Designing a nanobody against a Pvc16 N-terminal domain protein

A lone histidine sits among the leucines and charged side chains of a largely helical site on the target, a Pvc16 N-terminal domain-containing protein from Saccharothrix. Every structure and outcome here is a model's prediction, plausible but untested by experiment.

Target sequence: MIHEVDEALRRLVRDDALRGTDVEVAFDAPTKDWAARRNAPTVNVYLYDIREDMRRRQRGLLNDYESGQVVSRRLPPRYIKLSYLVTAWTQRSEDEHRLLSELLVGFLRHEAVPTTLLTGTLAALELPVPMTVALPPPEDRAFADVWTALGGELKPSLDVVVSSPVDAGRVFPAGPPVEDGMRLAMGGDSVAHRPAMTRRHP

Starting nanobody: QVQLQESGGGLVQAGGSLRLSCAGSGRTSDINVMAWFRQAPGKEREFVSSIIVDNGLAVYRDSVKGRFTIARDNAANAVYLQMNSLKPEDTAVYYCAAISLARMQIYWGQGTQVTVSS

Computed backbone of the complex, before any changes:
């Protein structure tokens, strides 16, 4: 899933936002050593945060139908927020601002990753892949931590967040009809769930 | 700081036109992008259009492309949004935004109401 988002973002940069520009796209941490090895204009797309998108969490089970009859139930997809620090690396800061401006407006017009750029499991899900772009404030804790790890130089950047659906993978076969001819919706709270798997969540 | 003031909103019938204006003041010399966003009741704020200050490249939300035109007047520190063929779904509060990459900041206006009646 993550590598499919990475490739979709690569194509969004090269074939949409910066179409006609011969720019490299890299996903490496943009450290001083990495930056020193750049020989060509490069857009860096660095994944710095992964967490569940709780705003998109669905509840209950989804029914699967064949010929109008429930044949199975499944957990709804979960959404994972992938947060990318997007930066431009050129020999002059004026060129960096121009590339970032084009990236910004190119990302702003999309509310989701274009379906034509989705491949593999994301394409097969046939679900929207929401995307947003923002400018982080310089005091944003997550960006401060990232820049400290990169060597402490603050640089103009975009925050691009992709909320990627993930198939929960859990399918519950529908039970046989009850003997009285009644089919009752079964609660999903205890069926095949592992109770008491508690974790600290960030 | 940058202060933005929108004007030109109002009530219009479907198929009509409005022109929004956004005047900027304060420290505007390093603004890279001017943009319009909108927010309908009960919905999130969404992108409408933007223009790159340096080269005039304009970008539009797909649903407004061909109907809306963004333009900037560098001398007046102003940005305009010409809205044609308005639809009821264009009803929203429209916000002007100024974006400085060097400061990593977005400056917002207070918004102007656009209401399109059917």
């Amino acid at each position: 899933m993550i590598h499919e988002v990475d490739e979709a973002l690569r194509r969004l940069v090269r074939d949409d936002a910066l179409r006609g520009t011969d720019v490299e796209v890299a996903f490496d941490a943009p450290t001083k050593d990495w930056a020193a090895r750049r020989n060509a204009p490069t857009v860096n797309v660095y994944l710095y945060d992964i967490r569940e998108d709780m705003r998109r969490r669905q509840r209950g089970l989804l029914n699967d139908y064949e010929s109008g009859q429930v044949v199975s139930r499944r957990l709804p997809p979960r959404y994972i927020k992938l947060s990318y620090l997007v930066t431009a690396w050129t020999q002059r800061s004026e060129d960096e601002h121009r590339l970032l401006s084009e990236l910004l407006v190119g990302f702003l017009r999309h509310e989701a990753v274009p379906t034509t750029l989705l491949t593999g499991t994301l394409a097969a899900l046939e679900l929207p892949v929401p995307m947003t772009v923002a400018l982080p404030p310089p005091e944003d804790r997550a960006f401060a931590d990232v820049w400290t790890a990169l060597g402490g130089e603050l640089k103009p950047s975009l925050d691009v967040v992709v909320s990627s659906p993930v198939d929960a993978g859990r399918v519950f076969p529908a039970g046989p009809p009850v003997e009285d001819g009644m089919r009752l919706a079964m609660g999903g709270d205890s069926v095949a769930h592992r109770p008491a798997m508690t974790r600290r969540h960030p | 700081q940058v202060q933005l003031q929108e004007s030109g909103g109002g009530l219009v019938q479907a198929g009509g036109s409005l022109r929004l204006s956004c005047a900027g003041s304060g420290r505007t010399s390093d603004i890279n992008v001017m943009a319009w966003f909108r927010q309908a009741p009960g919905k999130e704020r969404e992108f409408v259009s933007s223009i790159i200050v340096d080269n005039g490249l304009a970008v539009y939300r797909d649903s407004v492309k061909g109907r809306f035109t963004i333009a900037r007047d560098n001398a007046a520190n102003a940005v305009y949004l010409q809205m044609n063929s308005l639809k009821p779904e264009d009803t929203a509060v429209y916000y002007c935004a100024a974006i400085s990459l060097a400061r990593m900041q977005i400056y917002w206006g207070q918004g102007t109401q656009v209401t399109v009646s059917s």

Numbering is sequential along each chain, with no antibody scheme, and all mutations are in the binder. Initially, its CDR1 and CDR2 loops lie against the helix carrying target Ser101 and Val105, its framework covers target Leu108 and Arg109, and CDR3 reaches target His97 and nearby loops. Each candidate is made from, and compared with, the best design so far.

What happens on changing serine 50 to isoleucine in CDR2? Result: a predicted loss. Either side chain rests on target Val105, but binder Val33 now loses that contact, and the salt bridge from binder Asp62 to target Arg109 disappears. The larger, branched residue may displace its neighbors.

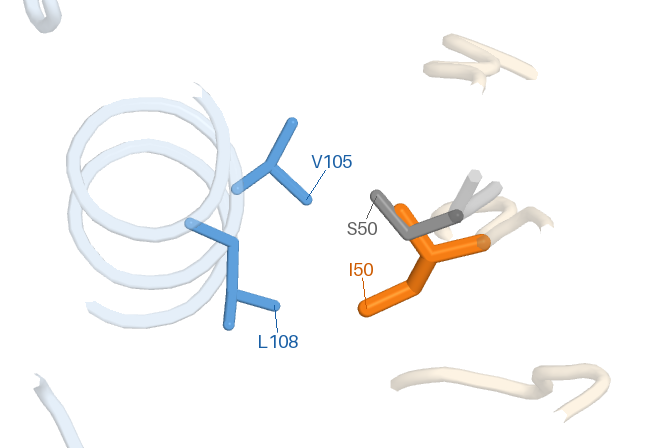
Serine 50 to isoleucine near target Val105 and Leu108, with the old side chain gray, the new one orange and target residues blue. In every panel, a dashed line is a polar contact in that particular model; the text follows the consensus of the predictions, so the two can differ.

How does leucine 57 to threonine in CDR2 fare with serine 100 to tyrosine in CDR3? Result: the pair is predicted to be very damaging. The original residues only graze target Glu102 and Leu135, respectively. The candidate has no reliable binding arrangement, and neither mutation can be singled out.

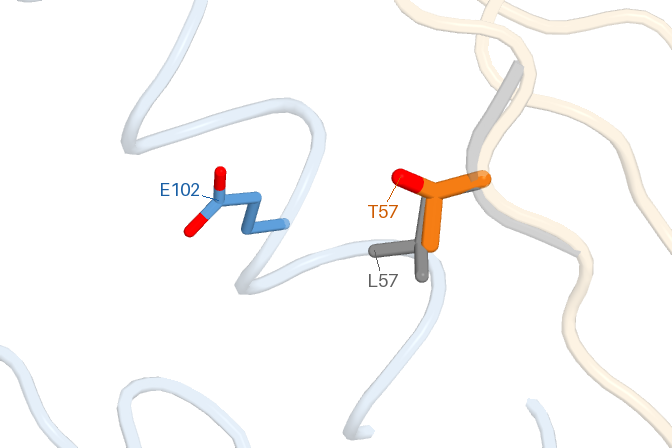
Leucine 57 to threonine near target Glu102, overlaid on the earlier pose.

What about methionine 34 to serine in CDR1 with leucine 57 to arginine? Result: a predicted gain, and both are carried forward. Position 34 makes no lasting target contact before or after. Where leucine brushed target Glu102, the positive arginine lies against it and forms a salt bridge. That could explain the gain, though Ser34 may contribute indirectly.

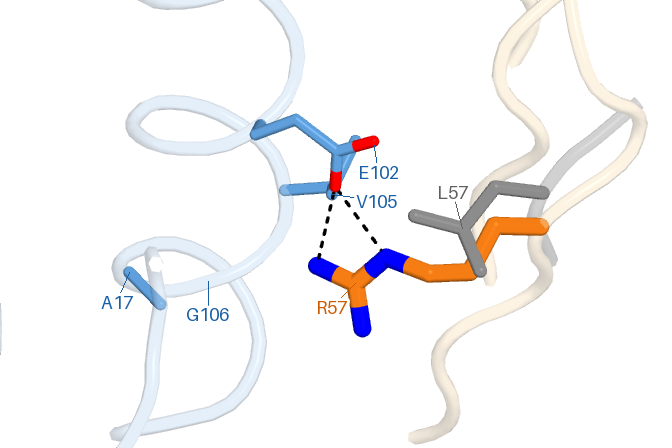
Leucine 57 to arginine among target Ala17, Glu102, Val105 and Gly106.

What does leucine 101 to phenylalanine do in CDR3? Result: it is predicted to strengthen binding, and joins the best design so far. The ring keeps leucine's contacts with target His97, Leu100 and Ser101 and also reaches Leu104, Leu135, Pro156 and Leu158, apparently filling a hydrophobic pocket more completely. Elsewhere, binder Glu44 gains a salt bridge to target Arg55, while binder Asp62 loses its bridge to target Arg109.

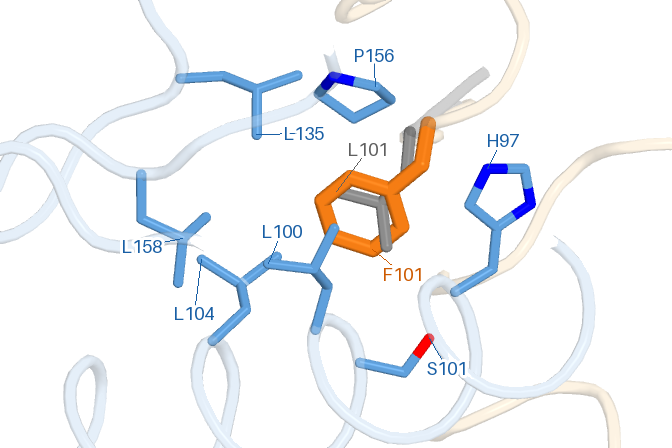
Leucine 101 to phenylalanine among target His97, Leu100, Leu104, Leu135, Pro156 and Leu158.

How does alanine 102 to leucine fare in CDR3? Result: a large predicted loss. Leucine presses against target His97, which alanine hardly reached, but binder Ile99 loses target Leu135. The added contact may come at the cost of shifting the loop.

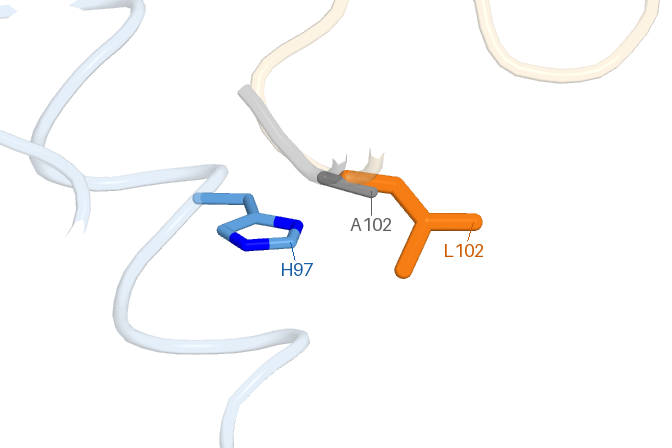
Alanine 102 to leucine beside target His97.

What follows from isoleucine 99 to valine, also in CDR3? Result: it is predicted to destabilize the complex severely. Isoleucine nestles against target Leu104 and Leu135, whereas the valine candidate cannot be placed with confidence. Valine is just one carbon smaller, which suggests that this hydrophobic contact needs isoleucine's reach.

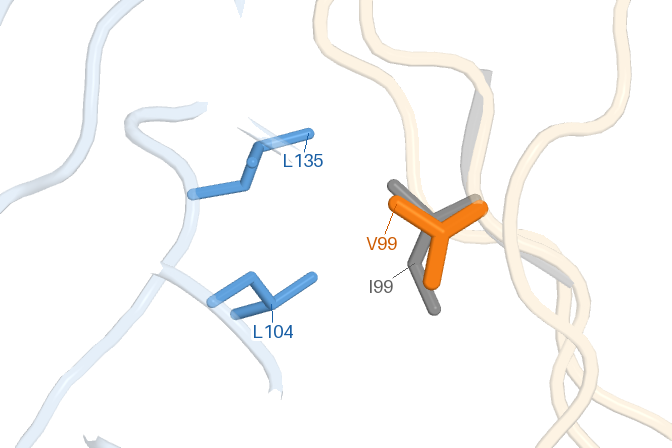
Isoleucine 99 to valine near target Leu104 and Leu135, overlaid on the earlier pose.

What about arginine 57 to glutamate with methionine 104 to arginine in CDR3? Result: binding is predicted to weaken greatly, with no dependable pose. Glutamate would face the like charge of target Glu102, while arginine would put a charge where methionine lies along target Leu154, Lys155 and Pro156. Either could be responsible.

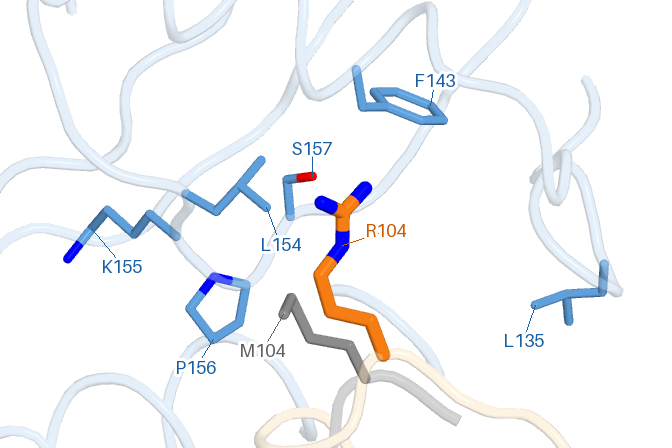
Methionine 104 to arginine near target Leu135, Phe143, Leu154, Lys155 and Pro156.

How does aspartate 54 to leucine in CDR2 combine with alanine 102 to valine? Result: the combination is predicted to be highly damaging. Leu54 settles against target Arg98, which aspartate only skimmed, and Val102, like alanine, scarcely meets target His97. Binder Asp62 even regains its bridge to target Arg109. These contacts do not explain the loss.

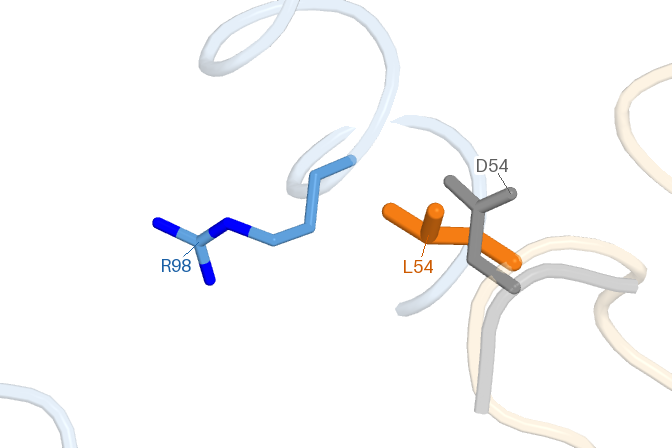
Aspartate 54 to leucine beside target Arg98.

What comes of asparagine 32 to glutamine in CDR1 with methionine 104 to tyrosine? Result: a steep predicted loss. The nanobody docks differently. Position 32 moves from the fringe of target His97 and Ser101 to Gln91. Position 104 leaves the loop around target Pro156 for a patch including Val23, Pro41 and Leu99, with hydrogen bonds to Asp22, Asp95 and Arg98. These new contacts evidently do not make up for the original arrangement.

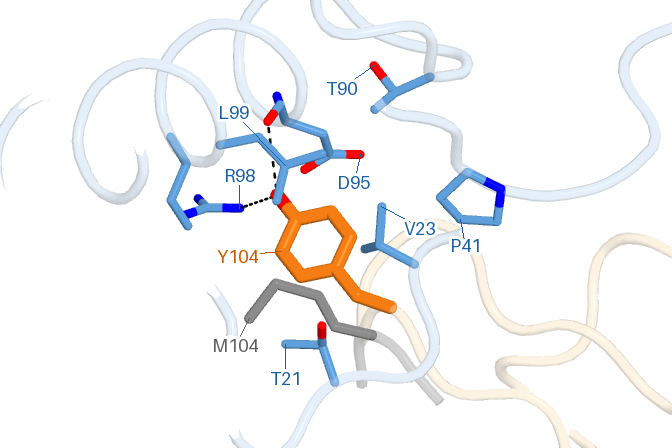
Methionine 104 to tyrosine near target Thr21, Val23, Pro41, Asp95, Arg98 and Leu99, with the old binder laid onto the new pose.

What happens with arginine 57 to leucine and phenylalanine 101 to leucine? Result: these reversions are predicted to weaken binding sharply. Target Glu102 loses both its salt bridge and a hydrogen bond from binder Asn55. Binder Leu101 retains only target Leu100 and Ser101, leaving much of the pocket untouched, and binder Val33 loses target Leu104.

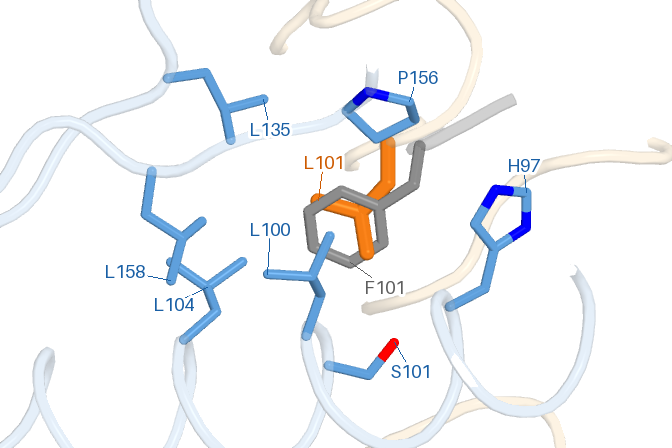
Phenylalanine 101 to leucine among target His97, Leu100, Ser101, Leu104, Leu135 and Pro156.

And phenylalanine 101 to tryptophan? Result: the complex is predicted to be strongly destabilized. Phenylalanine's contacts, from target His97 across to Leu158, give way to an uncertain pose. The double ring is probably too large or the wrong shape for the pocket.

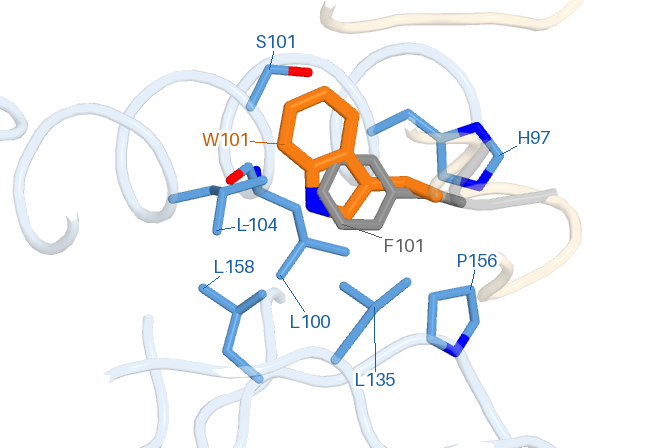
Phenylalanine 101 to tryptophan near target His97, Leu100, Leu104, Leu135 and Leu158, overlaid on the earlier pose.

How does arginine 57 to leucine fare with alanine 102 to asparagine? Result: the pair is predicted to be tolerated, with little change, and is not adopted. Leu57 merely brushes target Val105, and both the salt bridge and binder Asn55's hydrogen bond to target Glu102 vanish. Asn102, like alanine, only grazes target His97. The bridge therefore seems dispensable, unless asparagine compensates in a way the contacts do not show.

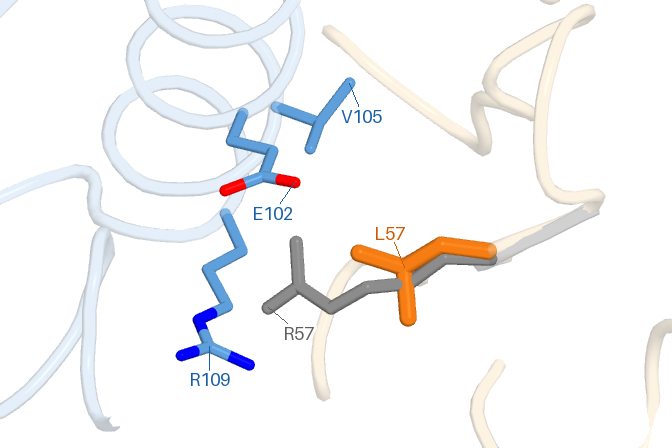
Arginine 57 to leucine near target Glu102, Val105 and Arg109.

What about phenylalanine 101 to leucine with glutamine 105 to asparagine, both in CDR3? Result: a major predicted loss. Leucine holds target His97, Leu100 and Ser101 but gives up Leu104, Leu135, Pro156 and Leu158. Position 105 sheds only a faint contact with target Pro138. Given the earlier single mutation at binder position 101, the missing ring is the likelier cause.

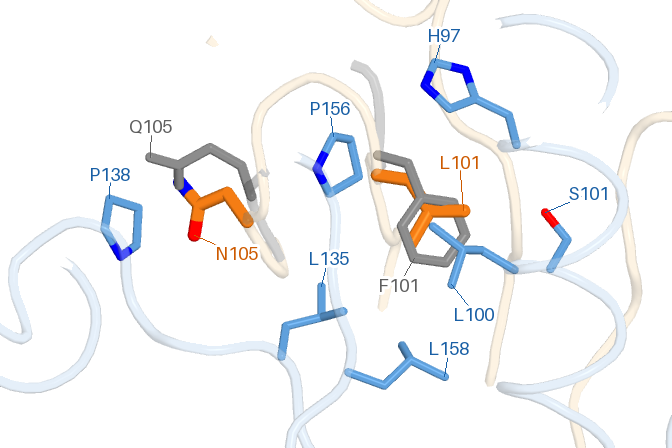
Phenylalanine 101 to leucine and glutamine 105 to asparagine near target His97, Leu100, Leu135, Pro138 and Pro156.

What does isoleucine 99 to serine do? Result: it is predicted to be severely damaging, and the model finds no convincing pose. Small, polar serine is ill suited to replace isoleucine against target Leu104 and Leu135. As with valine, too little hydrophobic bulk is the probable reason.

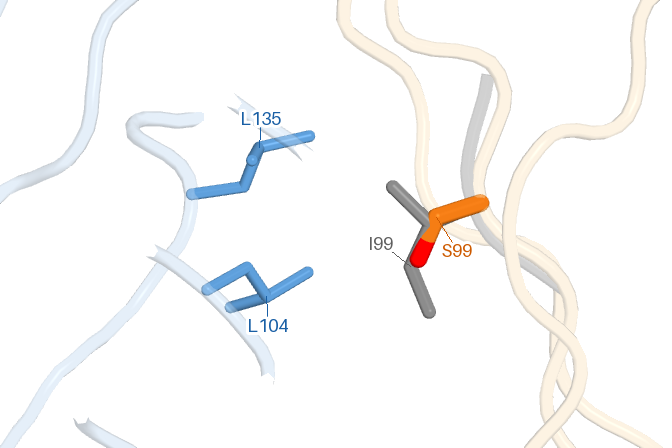
Isoleucine 99 to serine near target Leu104 and Leu135, overlaid on the earlier pose.

What follows from asparagine 55 to aspartate in CDR2 with phenylalanine 101 to lysine? Result: binding is predicted to weaken drastically, and the pose becomes uncertain. Aspartate would replace a hydrogen bond donor to target Glu102 with a repelling charge, and lysine would bring a charge into the hydrophobic pocket. This candidate cannot separate the two effects.

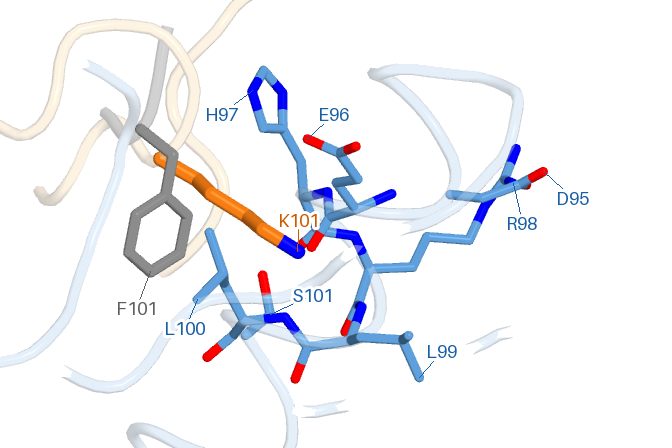
Phenylalanine 101 to lysine near target His97, Arg98, Leu100 and Ser101, overlaid on the earlier pose.

How does phenylalanine 101 to lysine fare alone? Result: a large predicted loss, again without a trustworthy pose. Lysine is thus enough to account for the previous outcome. Its flexible, charged chain is presumably a poor substitute for a flat ring among the target's leucines.

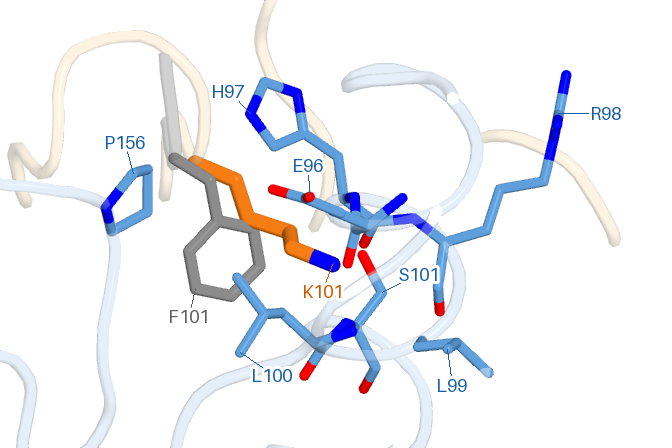
Phenylalanine 101 to lysine near target His97, Leu100, Ser101 and Pro156, overlaid on the earlier pose.

The best design overall carries methionine 34 to serine, leucine 57 to arginine and leucine 101 to phenylalanine. It shows a large predicted gain over the start, and its interface is modelled with confidence.

Final nanobody: QVQLQESGGGLVQAGGSLRLSCAGSGRTSDINVSAWFRQAPGKEREFVSSIIVDNGRAVYRDSVKGRFTIARDNAANAVYLQMNSLKPEDTAVYYCAAISFARMQIYWGQGTQVTVSS

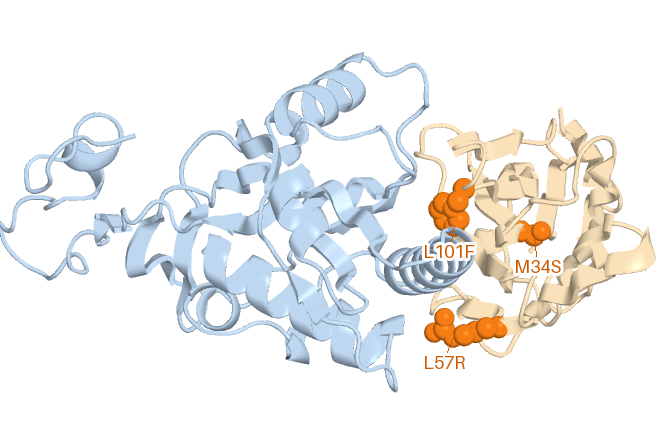
The final complex, with the target pale blue, the binder pale orange and side chains that differ from the start as orange spheres.

The predictions favor, above all, a closely fitted hydrophobic CDR3. Binder position 101 prefers phenylalanine in the pocket lined by target His97, Leu100, Leu104, Leu135, Pro156 and Leu158, and position 99 prefers isoleucine against target Leu104 and Leu135. Binder Met104 covers the loop around target Pro156, though its replacements are tried only in pairs. Binder Val33, Ile52 and Val59 cover target Val105, and framework Phe37 and Phe47 cover target Leu108.

Around this core, the favored design pairs binder Arg57 and Asn55 with target Glu102, although these contacts may be optional, and binder Glu44 and Arg61 with target Arg55 and Glu111. In the binder, the predictions argue against leucine, tryptophan or lysine at 101, smaller residues at 99, isoleucine at 50 and leucine at 102.